Nanobody variants against a bacterial FHA domain-containing protein

The site on this bacterial FHA domain-containing protein posed a mixed chemical problem. Its loops displayed aromatic rings beside several aspartates, so a binder had to cover greasy surface without stranding the charged groups next door. All structures and effects described here were computed rather than measured, each effect resting on an assessment of a predicted interface.

The target sequence was: MHAVLVIERGSSAGKQFSLSDEQSNIGRWDAEGGVFPDVDLDSDDPEAKVSRRHARISRRDGQYAIEDLGSTNGTFVNRGRRLAPGNSQPLQDGDEIIVGKTFLRFRVAK

The starting nanobody was: EVQLLESGGGEVQPGGSLRLSCAASGFTISEYHMSWYRQAPGKQREWVSIISPTGRTAYAESVKGRFTISRDNAKNTLYLQMSSLRAEDTAVYYCARLRSSFGGPRQPSAAAYWGQGTLVTVKP

Residues were numbered sequentially along each chain, not by an antibody convention. Each mutant was made from the parent sequence, meaning the best design up to that point.

Mutant 1. If tested, R56->E with T57->V was expected to come out far behind the parent sequence. In CDR2, binder R56 had rested against target W29 and formed salt bridges with target D40 and D42, while T57 only grazed that tryptophan. The mutant could not be placed reliably, so its contacts were unknown. Repulsion between glutamate and the aspartates was a likely cause, although the two mutations were not separated.

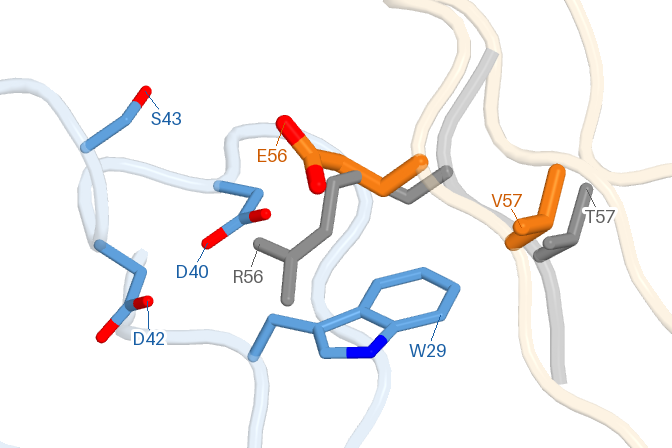
R56->E and T57->V near target W29, D40, D42 and S43, with old side chains in gray, new ones in orange and target residues in blue. Each close-up shows one of several predicted models, with close polar atoms joined by dashes; the text goes by what most predictions agree on, which may be fewer bonds.

Mutant 2. For S52->G, the predicted direction of binding was upward. Removing this CDR2 side chain loosened the position's own contact with target W29, but binder I50 now met that ring, and binder E31 reached target S18. Glycine may have let its neighbors settle closer. This mutant became the parent sequence.

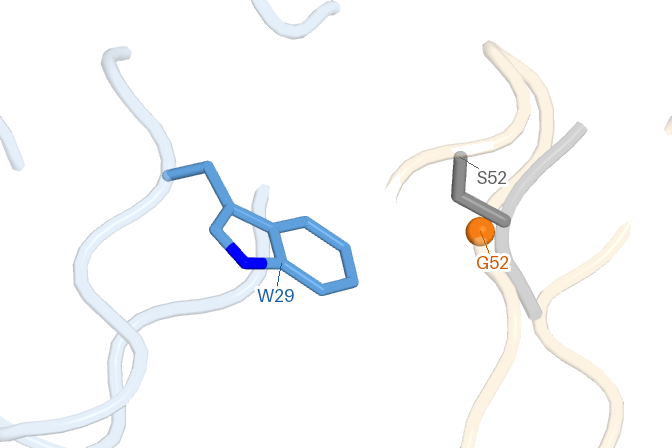
S52->G beside target W29.

Mutant 3. The G103->N mutant was modelled as binding less strongly than the parent sequence. This CDR3 position traded a faint contact with target G34 for one with target R53. Nearby, binder S100 lost hydrogen bonds to target N25 and the Q23 backbone. New contacts, including a bond from binder S101 to target Q23, apparently did not compensate, suggesting that the loop benefited from glycine's flexibility here.

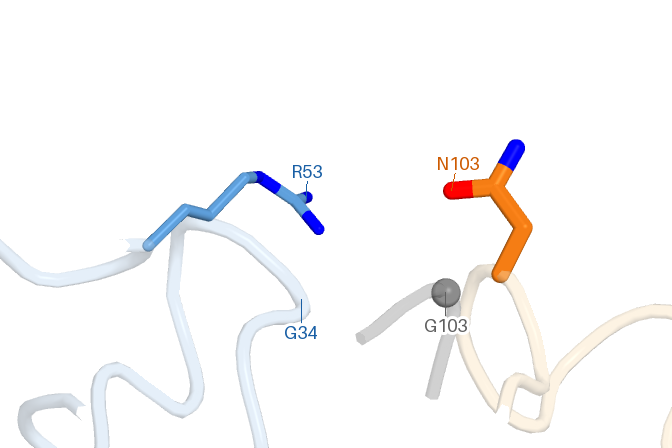
G103->N with target G34 and R53.

Mutant 4. Put to a test, S101->G was expected to trail the parent sequence. The CDR3 serine had only brushed target N25 and F36, whereas glycine made backbone hydrogen bonds to target N25 and D38. The cost seemed to fall on its neighbors. Binder S100 gained a bond to target D21 but lost those to Q23 and N25, and binder F102 came away from target N25.

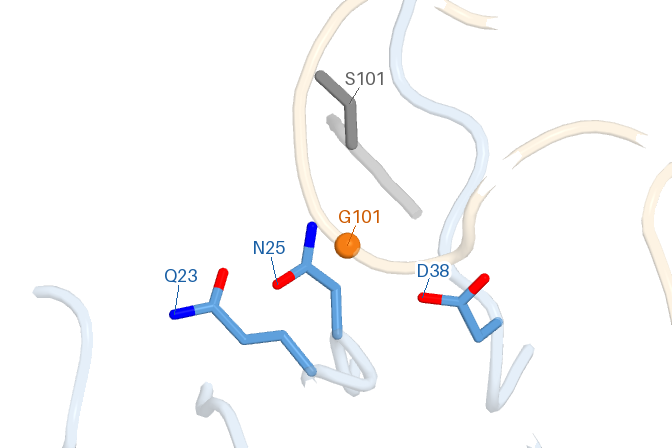
S101->G with target Q23, N25 and D38.

Mutant 5. With E31->D, predicted binding moved downward. In CDR1, the glutamate had lain against target M1, S18 and S20, hydrogen bonding to the M1 backbone and to S20. Aspartate kept only the packing against S20, and binder S100 also lost its bond to target N25. Since the charge was unchanged, the likely problem was a side chain one methylene too short.

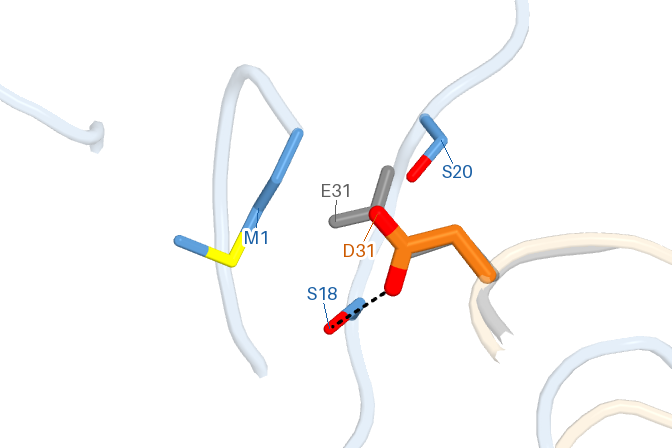
E31->D with target M1, S18 and S20.

Mutant 6. The mutant carrying G52->E and R99->G was predicted to bind far less strongly than the parent sequence. Binder G52 had made only glancing contact with target W29, as had R99 in CDR3 with target D21. No dependable bound arrangement emerged. Glutamate may have crowded the tryptophan, or losing arginine may have unsettled CDR3, but no contacts were available to decide.

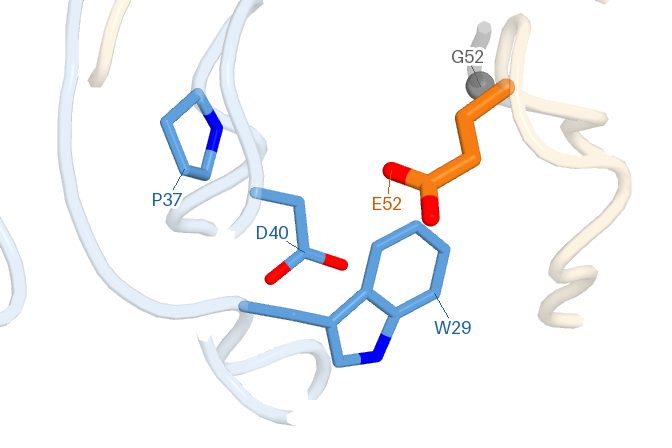
G52->E near target W29, P37 and D40.

Mutant 7. In a test, I50->Q with S100->M was expected to finish well behind the parent sequence. In CDR2, I50 had touched both target W29 and F36, and glutamine retained only F36. In CDR3, S100 had hydrogen bonded to target D21, Q23, N25 and D38, while methionine merely skimmed Q23 and N25. Each mutation plausibly mismatched its surroundings, one placing an amide against rings and the other a greasy chain among polar groups.

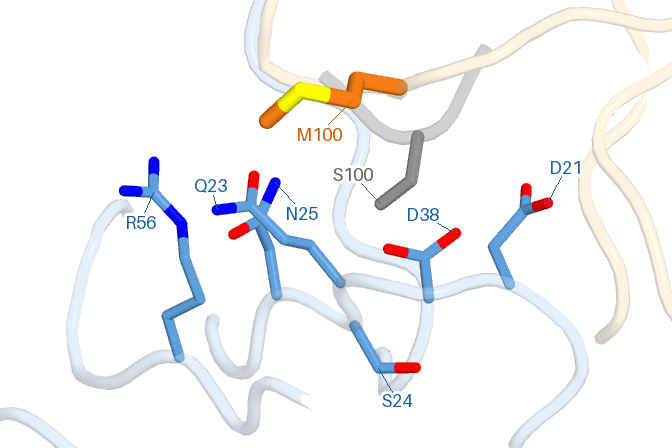
S100->M with target D21, Q23, S24, N25 and D38.

Mutant 8. For E31->D with T57->A, the forecast for binding pointed downward. Binder D31 held a hydrogen bond to target S20 this time, but again missed M1 and S18. Binder position 57 stayed at the fringe of target W29, and binder F102 lost contact with target V35 and P37. The result agreed with E31->D alone and said little about alanine.

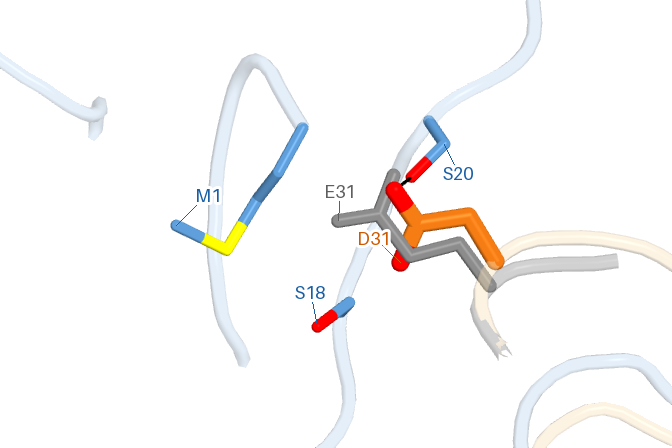
E31->D beside target M1, S18 and S20.

Mutant 9. Assessed for binding, R56->P was computed to be weaker than the parent sequence. Proline still lay against target W29, and binder T57 gained a backbone hydrogen bond to that residue, but the salt bridges to target D40 and D42 were gone. This single mutation argued for a positive charge here, though proline may also have reshaped the interface, since binder S100 lost bonds to target Q23 and N25.

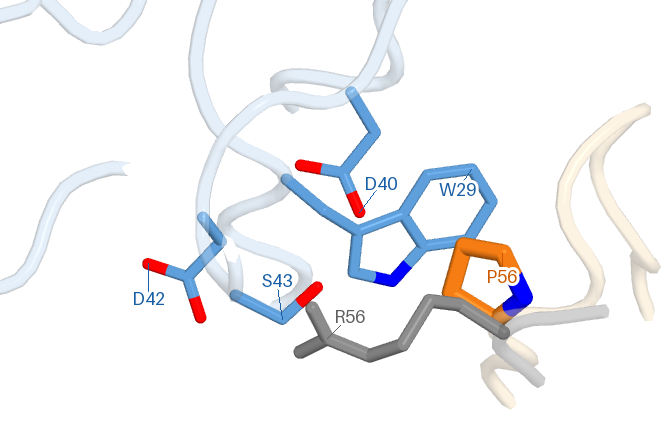
R56->P with target W29, D40, D42 and S43.

Mutant 10. If tested, P53->Q with S101->G was expected to come out ahead of the parent sequence. The CDR2 proline had hardly reached target D38, whereas glutamine hydrogen bonded to the target backbone at S18 and D38. Binder G101 used its own backbone to bond with target Q23 and D38, although binder E31 let go of target S20. Because S101->G alone had fared worse on the same parent, glutamine appeared to make the difference, by itself or in cooperation with glycine. Both mutations were carried forward.

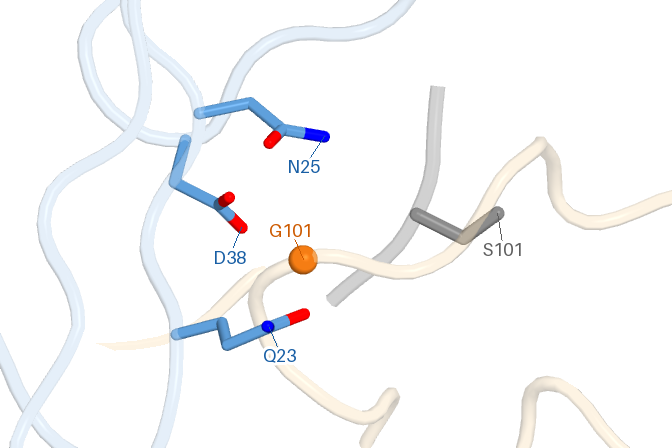
S101->G beside target Q23, N25 and D38.

Mutant 11. With Y32->F and H33->L, both in CDR1, predicted binding went up. Phenylalanine kept tyrosine's contact with target S20 and added D21. Histidine had pressed against target W29 and D38 and bonded to the F36 and P37 backbone, while leucine touched these only lightly. Elsewhere, binder E31 recovered target S20 and binder S100 gained a bond to target D38, though G101 lost its bond to target Q23. The gains may have outweighed the losses, but neither mutation could be credited alone. Both entered the parent sequence.

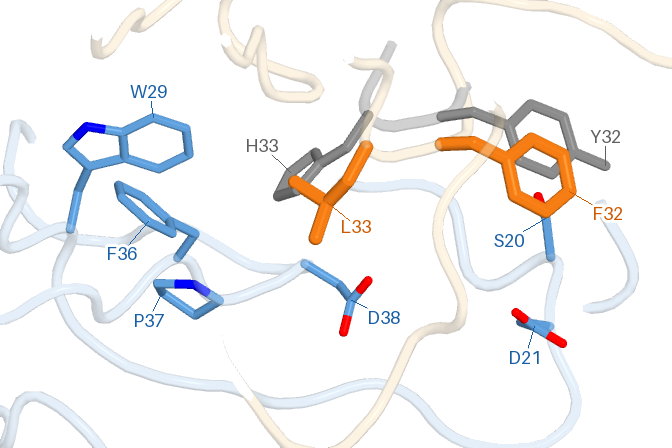
Y32->F and H33->L with target S20, D21, W29, F36, P37 and D38.

Mutant 12. The combination of A58->V and S100->H was modelled as binding much less strongly than the parent sequence. In CDR2, valine kept alanine's contacts with target A31 and F36 and added W29, while binder R56 lost a hydrogen bond to target S43. Histidine bonded to target Q23 but gave up serine's bonds to D21 and D38. As with methionine, a larger residue seemed ill suited to this polar spot, though valine may have shared the blame.

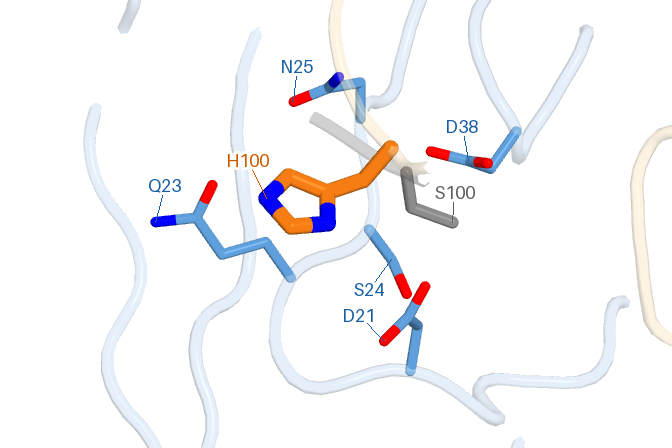
S100->H with target D21, Q23, S24, N25 and D38.

Mutant 13. On testing, L33->F with R56->L was expected to fall far short of the parent sequence. Binder F33 turned light contacts into close packing against target W29, F36, P37 and D38. Binder L56 stayed on target W29 but lacked arginine's salt bridges to D40 and D42 and its hydrogen bond to S43. The added aromatic contact apparently could not replace those polar interactions, and might itself have caused crowding.

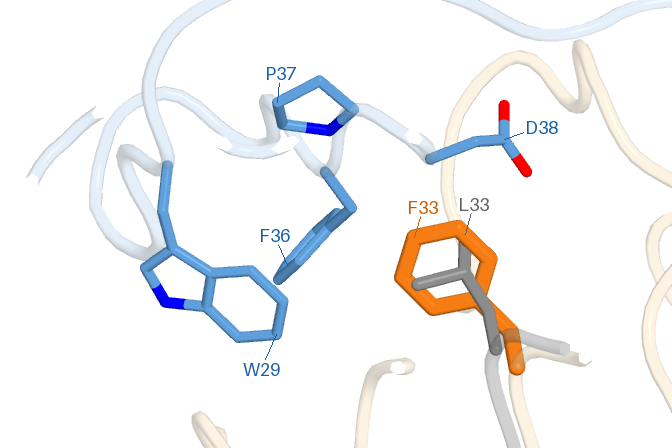
L33->F with target W29, F36, P37 and D38.

Mutant 14. For R56->F with A58->Y, the computed direction of binding was steeply downward. Binder F56 scarcely met target W29 and D40 and could form no salt bridges, while Y58 contacted the same target residues as alanine, A31 and F36. Binder R97 gained a salt bridge to target D21, but F32 lost that aspartate and S100 lost its bond to target D38. The missing arginine was again a likely contributor, with tyrosine's bulk another possibility.

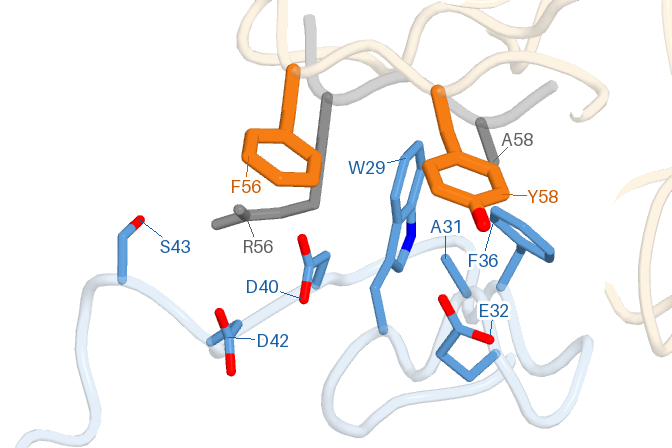
R56->F and A58->Y with target W29, A31, F36, D40, D42 and S43.

Mutant 15. The G104->D mutant was predicted to bind about as strongly as the parent sequence. This CDR3 glycine had brushed target G34 and F36, and aspartate brushed only G34. The position seemed peripheral enough to accept a charge with little consequence. The parent sequence was retained.

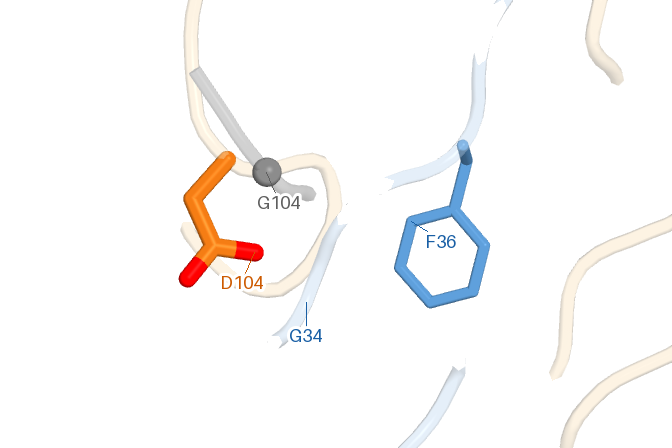
G104->D with target G34 and F36.

Mutant 16. If tested, I50->W with F102->Q was expected to land far behind the parent sequence. Tryptophan contacted target W29 and F36, just as isoleucine had. Binder F102 was only lightly engaged in this parent, with target N25 and the target's own R56, and glutamine still grazed N25. Binder Q53 lost its packing against target S18, but such modest contact changes did not explain so large a drop.

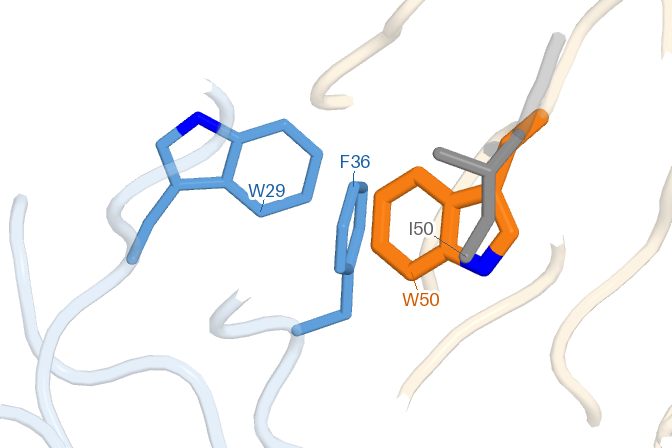
I50->W with target W29 and F36.

The best design overall was mutant 11, which carried Y32->F, H33->L, S52->G, P53->Q and S101->G. It had a confidently modelled interface and was predicted to bind far better than the starting nanobody.

Its sequence was: EVQLLESGGGEVQPGGSLRLSCAASGFTISEFLMSWYRQAPGKQREWVSIIGQTGRTAYAESVKGRFTISRDNAKNTLYLQMSSLRAEDTAVYYCARLRSGFGGPRQPSAAAYWGQGTLVTVKP

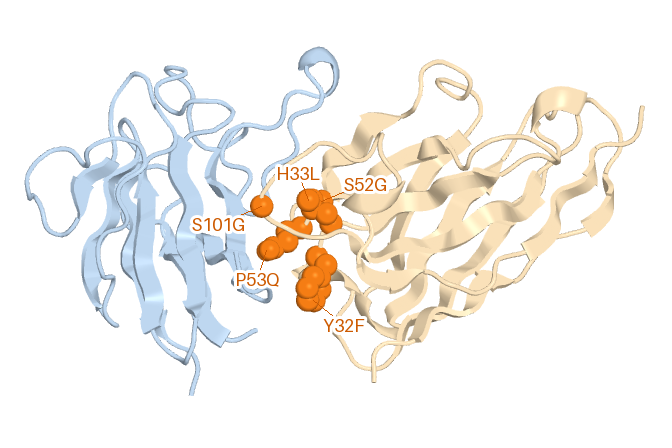
The whole final complex, with the target in pale blue, the binder in pale orange and side chains that differ from the start as orange spheres.

So what did this target want? At its aromatic patch, W29 and F36, the predictions favored modest nonpolar side chains, supplied by binder I50, A58 and P105, with glycine at position 52. Beside that patch they favored arginine at binder position 56, able to lie against the tryptophan while pairing with target D40 and D42. On the polar surface, they favored a small hydroxyl at binder position 100 for target D21 and D38, glutamate's reach at 31 for target M1 and S20, and glutamine at 53 for the target S18 backbone. Binder F32 and L33 were favored as a pair, and G101 only in company with Q53.

The predictions argued against replacing binder R56, shortening E31 or putting asparagine at 103. Larger residues at binder positions 50, 52, 58 and 100 also looked unfavorable, although that evidence came entirely from double mutants. Touching more of the target was not enough: the designs with the best predicted binding covered its rings while keeping partners for its aspartates.